The starting design is a 117-residue nanobody modelled against bacterial FabZ, a 3-hydroxyacyl-[acyl-carrier-protein] dehydratase. It sits across several of the target's strands and neighbouring loops, using its framework as well as its three binding loops (CDRs). Every structure and binding effect described here is computed, and nothing has been measured.

Target sequence: MNREALKRIMPHREPMLLLDEAVVVNETTAHATVRLRGDEFFLQGHFPGNPVLPGVIQCEMMAQACAVLLGEGGKKIPYFTGIREAKFRAPIRPGDLLKIEAVLTRTRAPFYFAKAQIRVANRLAAEAEISFALMEDT

Starting nanobody: QWQLVESGGGLVQAGGSLRLSCTASGFTFSEYWIGWYRQTAGNEREWVAFISIESIPIYADSVKGRFTISRDNAKNTVYLQMNSLKPEDTAVYYCAAFSPAEQTLSWGQGTPVTVSS

In silico complex, binder last:
Amino acid sequence: MNREALKRIMPHREPMLLLDEAVVVNETTAHATVRLRGDEFFLQGHFPGNPVLPGVIQCEMMAQACAVLLGEGGKKIPYFTGIREAKFRAPIRPGDLLKIEAVLTRTRAPFYFAKAQIRVANRLAAEAEISFALMEDT
Amino acid sequence: QWQLVESGGGLVQAGGSLRLSCTASGFTFSEYWIGWYRQTAGNEREWVAFISIESIPIYADSVKGRFTISRDNAKNTVYLQMNSLKPEDTAVYYCAAFSPAEQTLSWGQGTPVTVSS
């Protein structure tokens, strides 16, 4: 799925649609990719002359990969209920290709639980445990 | 020692109303999502309604428009107003607390609700 296909299954839009491509591997697992260009709004000022992907944006990318698994339910808003055990193991910089894996580990509606990772050149760059609720768009 | 205690269950005729209450002790109620699940014999618990820390409610489709959840943090209490009750609403209703910090759910003992036709 490219960005246009993602807009049909997710509520996210530019400039906060962060994924370039995604694939549903199975009912609990999605893979996504992001090519970090360098002109993205969240790199402006972070940091002058030394652009580095903010950790909070890495968490958002991982959460959007989780939202891919929620399918055509783009009418409901995924709302963070928590992020646990977030680890940022290596800086991510313009030019990097981010490979993101998201795995739903538990579902207790309306709450969803997942583990997610970001890899760059096969090295683990970030990981977190994420929980969220699906809320009505009203 | 924390506890969730439900009250207000009972027998009611179809079309009637009941108000469930859930009172918490031993923890800061205002830092939790509080809600209700229900369970019929031989089935898994299904969620009914939750109210967020910011008092924003969410409802399962089967009860939307008929049930209203609210919270009173000063009294450490959450209410479920159940209107236009149907026989299929018959279940044991469990108060539940979701901790965003711990990513855990905790349960009360349950209060039975019977809706007769």
């Amino acid at each position: 799925m490219n960005r246009e296909a993602l807009k049909r299954i997710m509520p996210h839009r530019e400039p906060m649609l962060l994924l370039d491509e995604a694939v549903v591997v199975n009912e609990t697992t999605a893979h996504a990719t992001v090519r970090l260009r360098g002109d993205e709004f969240f790199l402006q000022g972070h940091f002058p002359g030394n652009p580095v992907l903010p950790g909070v944006i890495q968490c958002e990318m991982m959460a959007q990969a989780c939202a891919v698994l929620l399918g055509e339910g783009g009418k409901k808003i995924p709302y963070f209920t928590g992020i646990r055990e977030a680890k940022f193991r290596a800086p991510i910089r313009p030019g990097d290709l981010l490979k993101i894996e998201a795995v739903l580990t538990r579902t207790r509606a309306p709450f969803y639980f997942a583990k997610a990772q970001i890899r760059v050149a096969n090295r683990l760059a970030a990981e977190a445990e994420i929980s969220f609720a699906l809320m009505e768009d009203t | 020692q924390w506890q969730l205690v439900e009250s207000g269950g009972g027998l009611v005729q179809a079309g009637g109303s009941l108000r469930l209450s859930c009172t918490a002790s031993g923890f800061t109620f205002s830092e939790y999502w509080i809600g209700w699940y229900r369970q019929t014999a031989g089935n898994e618990r299904e969620w009914v309604a939750f109210i967020s820390i910011e008092s924003i409610p969410i409802y399962a489709d089967s009860v939307k428009g008929r049930f209203t959840i609210s919270r009173d943090n000063a009294k450490n209490t959450v209410y479920l107003q159940m209107n236009s009750l149907k026989p299929e609403d018959t279940a044991v209703y469990y108060c539940a607390a979701f901790s965003p910090a711990e990513q855990t759910l905790s349960w009360g003992q349950g209060t039975p609700v019977t809706v007769s036709s």

Residues are numbered sequentially along each chain, without an antibody numbering scheme. The binder's Trp33, Phe50, Phe98 and Leu105 gather around target Phe111, while its Ile56 and Ile58 lie against target Met135. From the framework, Tyr37 hydrogen-bonds to the backbone of target Ala109, Trp47 covers target Ala109 and Pro110, Trp107 rests on target Arg108, and Lys64 forms a salt bridge with target Glu136. Each trial mutates the incumbent, the best binder so far, and is compared with it.

What does P100Y do in CDR3, where the binder's proline only grazes target Thr81 and Gly82? The variant comes out behind in the prediction and is dropped. It has no reliable modelled pose, so the cause is uncertain, but tyrosine may be too bulky this close to the strand.

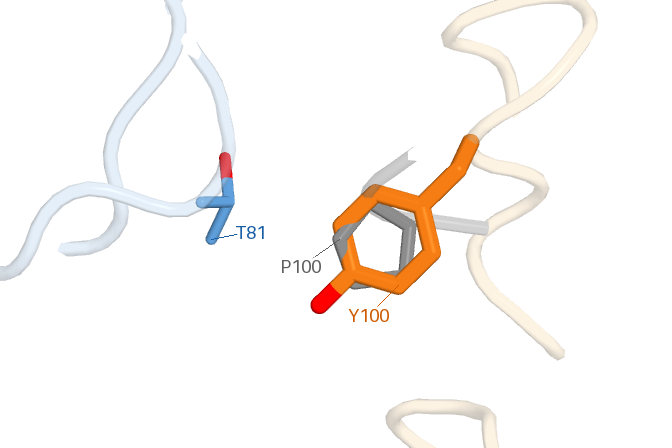
P100Y beside target Thr81, with the old side chain gray, the new one orange and target residues blue. Dashes in these pictures mark polar contacts in a single prediction; the text counts only contacts that most of the models share.

How does P100V fare at the same light contact with target Thr81 and Gly82? Predicted binding is about the same, and the incumbent stays. Valine settles against Thr81, while binder Leu105 loses contact with target Phe111. A compact side chain seems to fit without adding much.

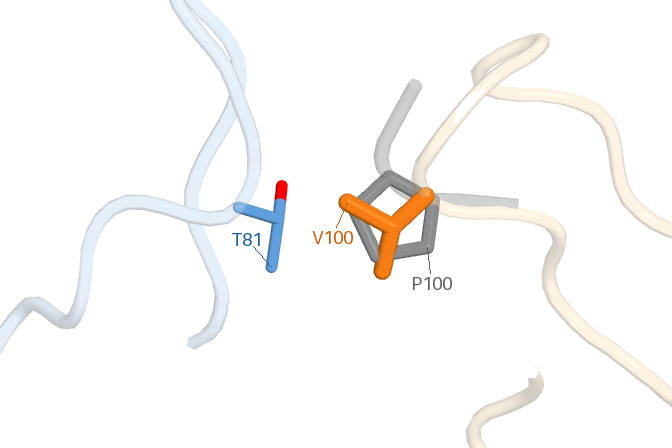
P100V next to target Thr81.

What follows from F98M, which replaces a CDR3 ring lying against target Thr81, Phe111 and Phe113? The prediction is roughly level, so Phe98 remains. Methionine reaches the same residues, suggesting that a flexible hydrophobic chain can stand in for the ring. Elsewhere, the backbone of binder Ala101 gains a hydrogen bond to target Arg84, and binder Gln103 loses its bond to target Ser131.

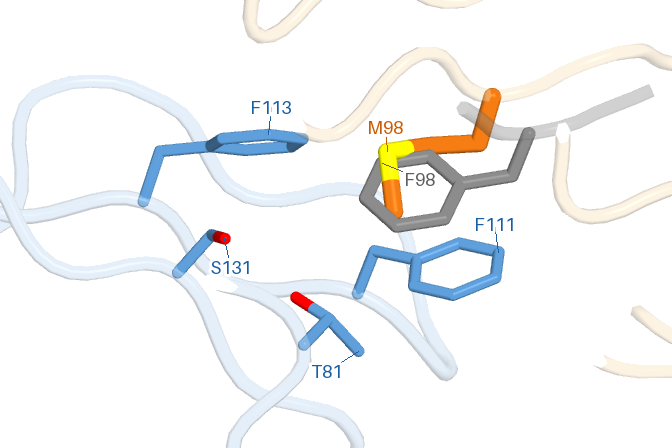
F98M with target Thr81, Phe111, Phe113 and Ser131.

Binder Gln103, also in CDR3, touches target Arg84, Phe113 and Ser131 and hydrogen-bonds to that serine. What happens with Q103L? This variant is predicted to bind more weakly and is set aside. It cannot be placed with confidence. Perhaps leucine gives up the amide's hydrogen bonding without offering enough surface in return.

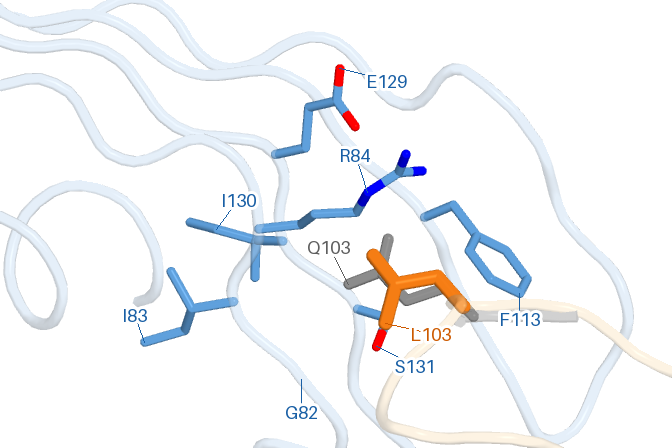
Q103L among target residues including Arg84, Phe113 and Ser131.

How does I58F affect CDR2, where the isoleucine rests on target Pro110 and Met135? It comes out far behind in the prediction, and Ile58 stays. No dependable pose emerges, but a plausible explanation is that a large, rigid ring fits poorly where a compact, branched side chain sat.

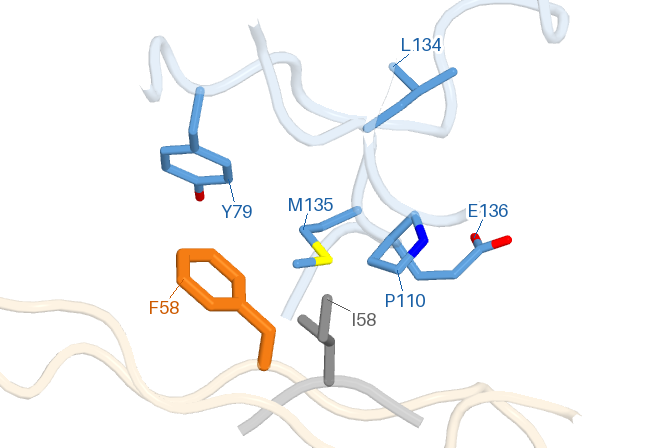
I58F with target Tyr79, Pro110, Leu134, Met135 and Glu136.

What about Q103F, which puts a ring where the binder's glutamine meets target Arg84, Phe113 and Ser131? The prediction hardly moves, leaving the incumbent in place. Phe103 keeps those neighbours, extends to target Gly82, Glu129 and Ile130, and makes a backbone hydrogen bond to target Arg106. This wider coverage may offset the loss of both the Ser131 hydrogen bond and binder Leu105's contact with target Phe111.

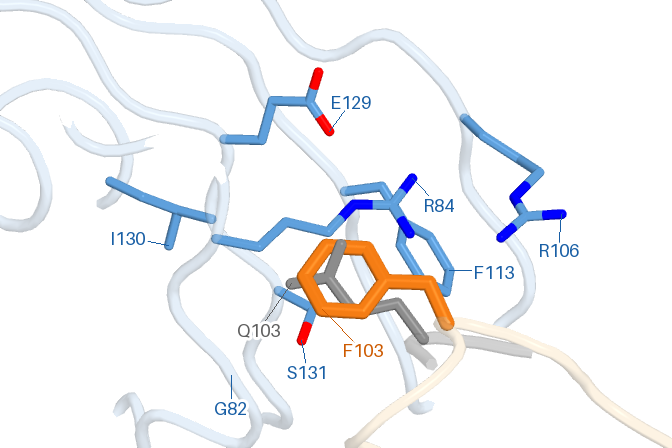
Q103F with target Gly82, Arg84, Arg106, Phe113, Glu129, Ile130 and Ser131.

What comes of S55G, at a CDR2 serine with no lasting contact to the target? Predicted binding is essentially unchanged, and the mutation is not kept. Glycine also stays clear of the target, and any flexibility it adds appears to matter little.

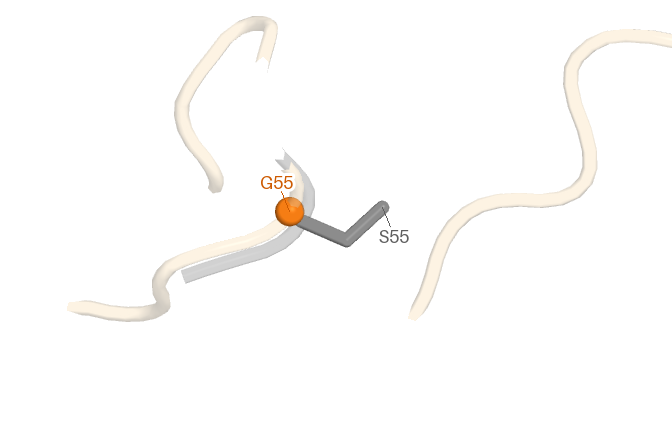
S55G, with no target residue near enough to draw.

How does the design respond to F98S, at the binder ring that touches target Thr81, Phe111 and Phe113? It is predicted to bind far more weakly, so the incumbent stands. There is no trustworthy pose to inspect. Since methionine is tolerated here, the likely problem is that small, polar serine leaves a hydrophobic patch uncovered.

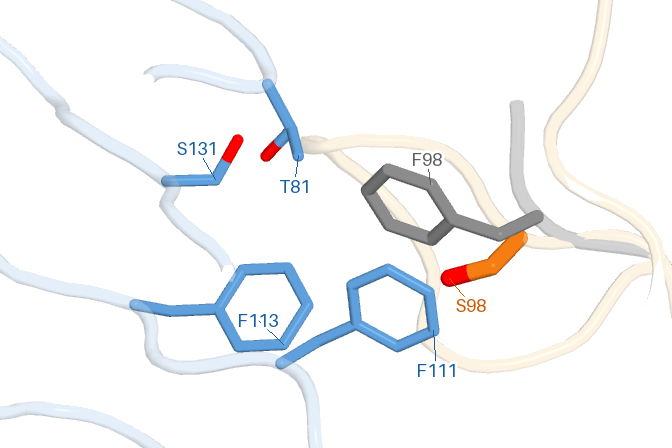
F98S laid onto the earlier design's pose, with target Thr81, Phe111, Phe113 and Ser131.

In CDR1, binder Trp33 spans target Tyr79, Thr81, Phe111, Ala133 and Met135. What is the effect of W33F? The variant falls behind in the prediction, and tryptophan is retained. Its placement is uncertain, but the smaller ring probably cannot bridge everything the indole reaches.

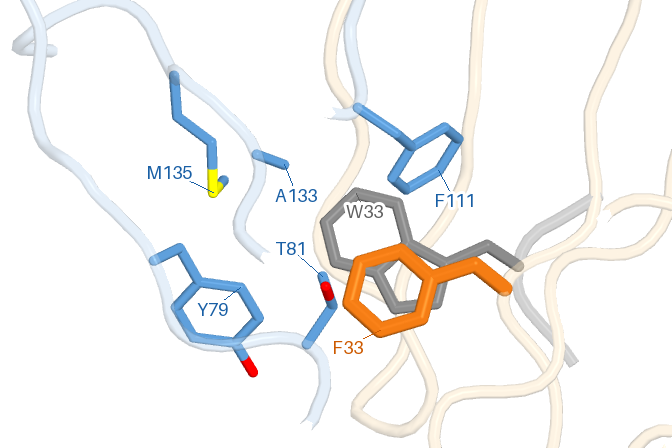
W33F with target Tyr79, Thr81, Phe111, Ala133 and Met135.

Where does Q103N land, shortening the binder side chain that touches target Arg84 and Phe113 and bonds to Ser131? It is about even with the incumbent in the prediction and is not adopted. Asparagine still meets Arg84 and Phe113 but no longer reaches Ser131, and binder Leu105 slips off target Phe111. A hydrogen bond from the Asn103 backbone to target Arg106 may compensate.

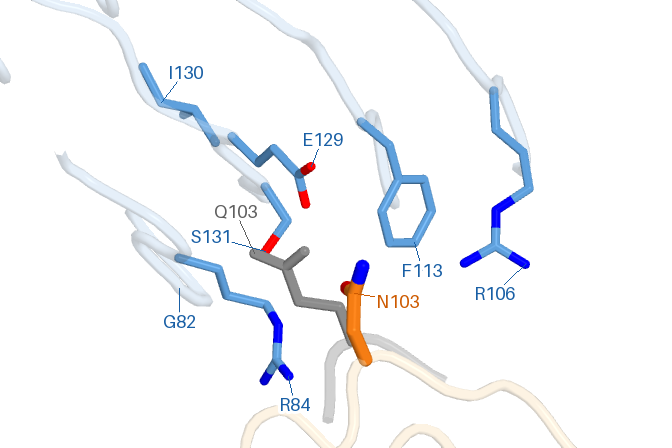
Q103N among target residues including Arg84, Arg106, Phe113 and Ser131.

What does F98W do, enlarging the binder ring that faces target Thr81, Phe111 and Phe113? Weaker binding is predicted, and Phe98 stays. The variant has no well-defined pose. Taken with the methionine and serine results, this suggests a space suited to a hydrophobic side chain of about phenylalanine's size.

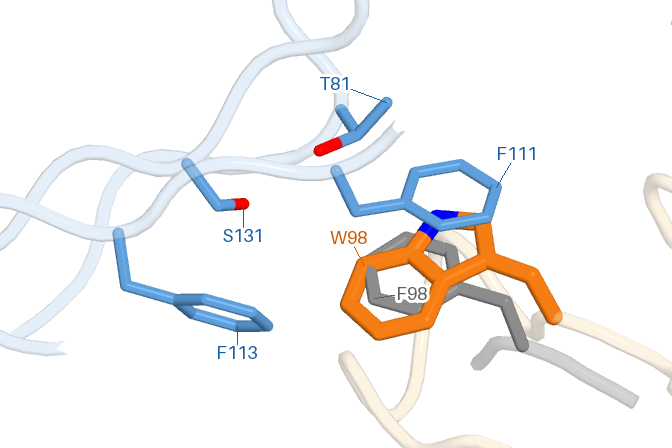
F98W with target Thr81, Phe111, Phe113 and Ser131.

Binder Leu105 in CDR3 lies against target Arg108 and Phe111. How does L105F compare? It comes out ahead in the prediction and becomes the incumbent. Phe105 keeps both contacts and adds target Arg106 and Phe113, although binder Gln103 no longer packs against target Ser131. The flat ring probably suits a surface of aromatic rings and long arginine side chains better than leucine does.

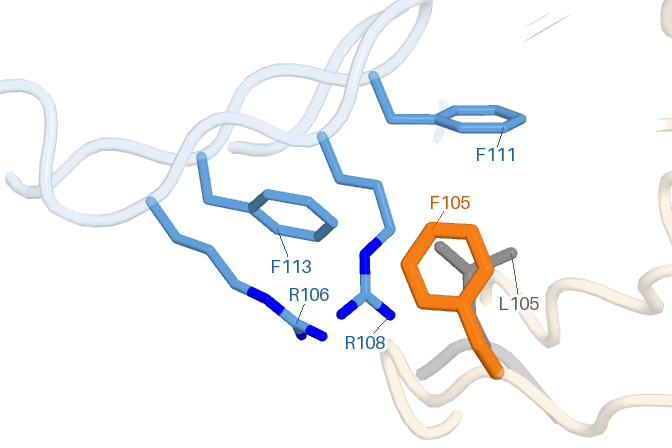
L105F with target Arg106, Arg108, Phe111 and Phe113.

What does P100V+E102P do to CDR3, where Pro100 brushes target Thr81 and Glu102 has no stable target partner? The pair is predicted to bind more weakly than the incumbent and is discarded. Val100 rests on Thr81 and Pro102 stays off the target, so the contacts do not explain the loss. Valine's earlier neutrality casts suspicion on the new proline, which could constrain the loop, but E102P is not tested alone.

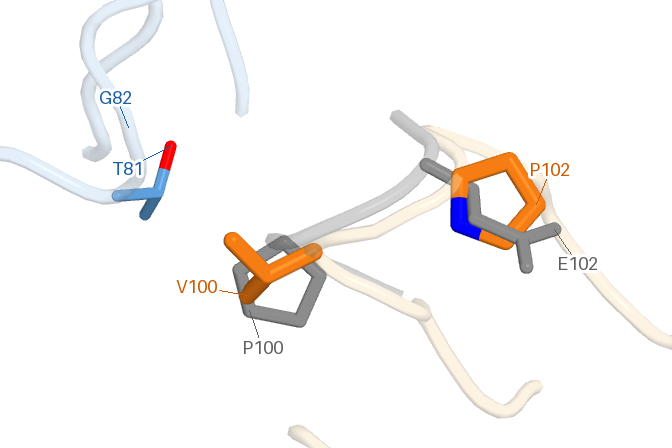
P100V+E102P with target Thr81 and Gly82.

And P100A, which swaps the binder proline skimming target Thr81 for a residue with just a methyl side chain? The prediction shows no real change, so the incumbent holds. Alanine sits against Thr81, as valine did, suggesting that firmer contact there is worth little.

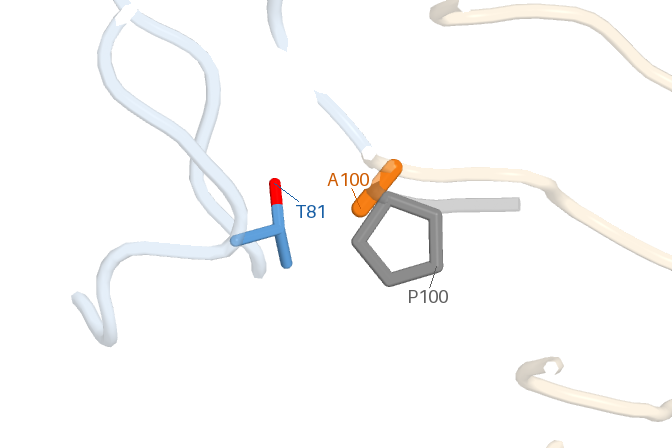
P100A beside target Thr81.

In the incumbent, Pro100 lightly touches target Thr81, while Gln103 lies against target Arg84 and Phe113 and hydrogen-bonds to target Ser131 and, through its backbone, Arg106. What results from P100V+Q103W? The pair is predicted to bind more tightly, and both mutations join L105F in the incumbent. Val100 only grazes Thr81, but Trp103 spreads over target Gly82, Arg84, Phe113, Glu129, Ile130 and Ser131 and hydrogen-bonds to the serine. The indole may combine phenylalanine's coverage with glutamine's ability to donate a hydrogen bond, though the gain can be assigned only to the pair.

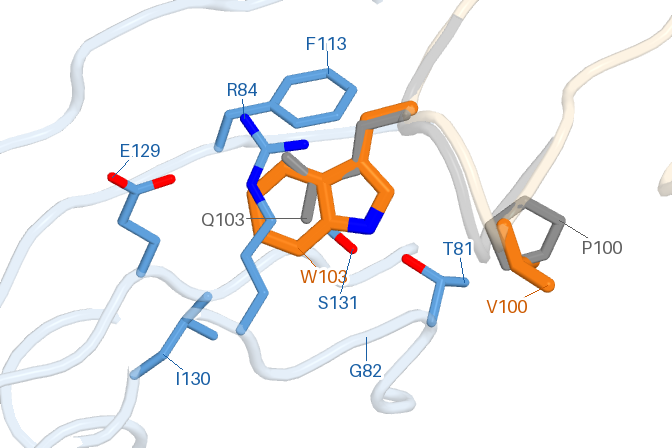
P100V+Q103W with target Thr81, Gly82, Arg84, Phe113, Glu129, Ile130 and Ser131.

How does I58Y+F105W fare, given that binder Ile58 touches target Pro110 and Met135, and binder Phe105 now touches target Arg108, Phe111 and Phe113? The prediction puts it behind, and neither mutation is kept. Trp105 has the same neighbours as before. Tyr58 leaves Pro110 and lies against target Tyr79, Met135 and Thr138, while binder Trp33 loses Tyr79. A disruptive ring at position 58 would agree with the I58F result, but either mutation could be responsible.

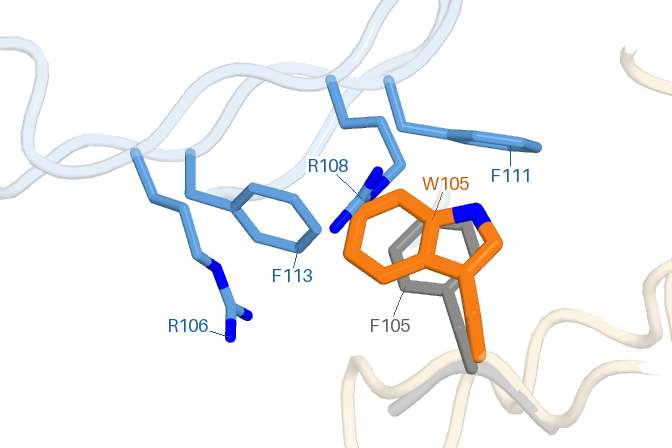
F105W with target Arg106, Arg108, Phe111 and Phe113.

What happens with I34M, at a CDR1 residue that makes no consistent target contact? The two designs are about level in the prediction, and Ile34 stays. Methionine does not engage the target either, probably because this position faces into the nanobody's own fold.

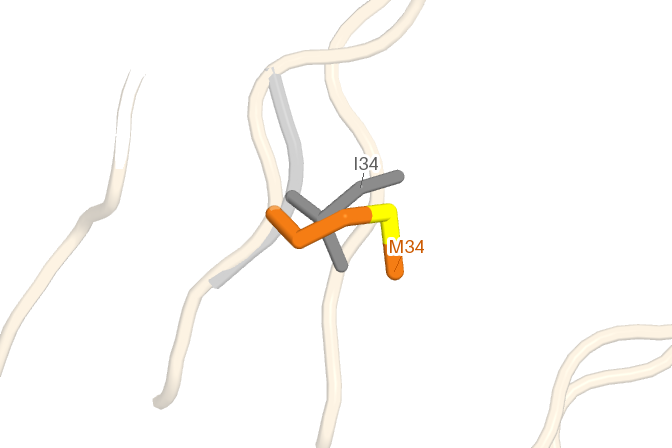
I34M, with no target residue close enough to show.

What does I58T do, placing a smaller, polar side chain where the binder's isoleucine meets target Pro110 and Met135? Tighter binding is predicted, making this the new incumbent. Threonine keeps both contacts and hydrogen-bonds to the backbone of target Leu134. The backbone of binder Tyr59 gains hydrogen bonds to target Lys76 and Glu136, and binder Asp61 no longer sits near the like-charged Glu136. Threonine probably preserves the branched shape while its hydroxyl helps this edge of the interface settle.

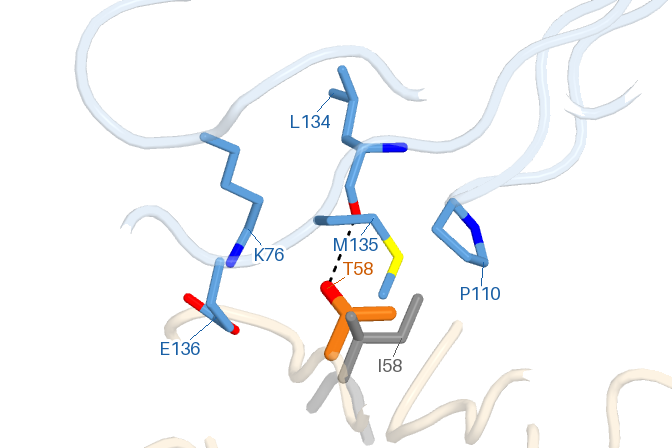
I58T with target Lys76, Pro110, Leu134, Met135 and Glu136.

The best design overall carries I58T+P100V+Q103W+L105F. It comes out far ahead of the starting design in the prediction, and its interface is modelled with moderate confidence.

Final nanobody: QWQLVESGGGLVQAGGSLRLSCTASGFTFSEYWIGWYRQTAGNEREWVAFISIESIPTYADSVKGRFTISRDNAKNTVYLQMNSLKPEDTAVYYCAAFSVAEWTFSWGQGTPVTVSS

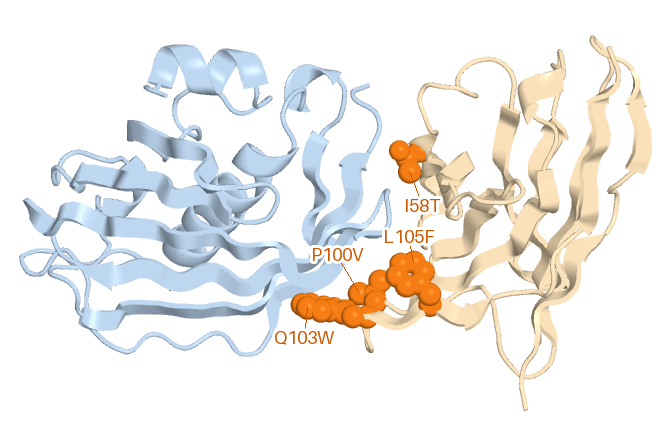
The final complex, with the target pale blue, the binder pale orange and side chains that differ from the start as orange spheres.

Against this target, the predictions favor hydrophobic cover over its Phe111 and Phe113, sized to each binder position. Position 33 prefers tryptophan to phenylalanine, position 98 accepts phenylalanine or methionine, and position 105 does better with phenylalanine than leucine. At position 103, the favored design has tryptophan, introduced alongside Val100, offering both a broad face and a hydrogen bond to target Ser131.

At the edge, the predictions favor a small, branched, hydrogen-bonding threonine at binder position 58, beside the backbone of target Leu134. Binder Tyr37, Trp47, Phe50, Ile56, Tyr59, Lys64 and Trp107 complete the modelled interface, though no trial tests them. The off-interface mutations at positions 34 and 55 bring no predicted gain. The choices to avoid are above all serine at 98 and phenylalanine at 58, followed by tryptophan at 98, phenylalanine at 33, tyrosine at 100, leucine at 103, and the combinations P100V+E102P and I58Y+F105W.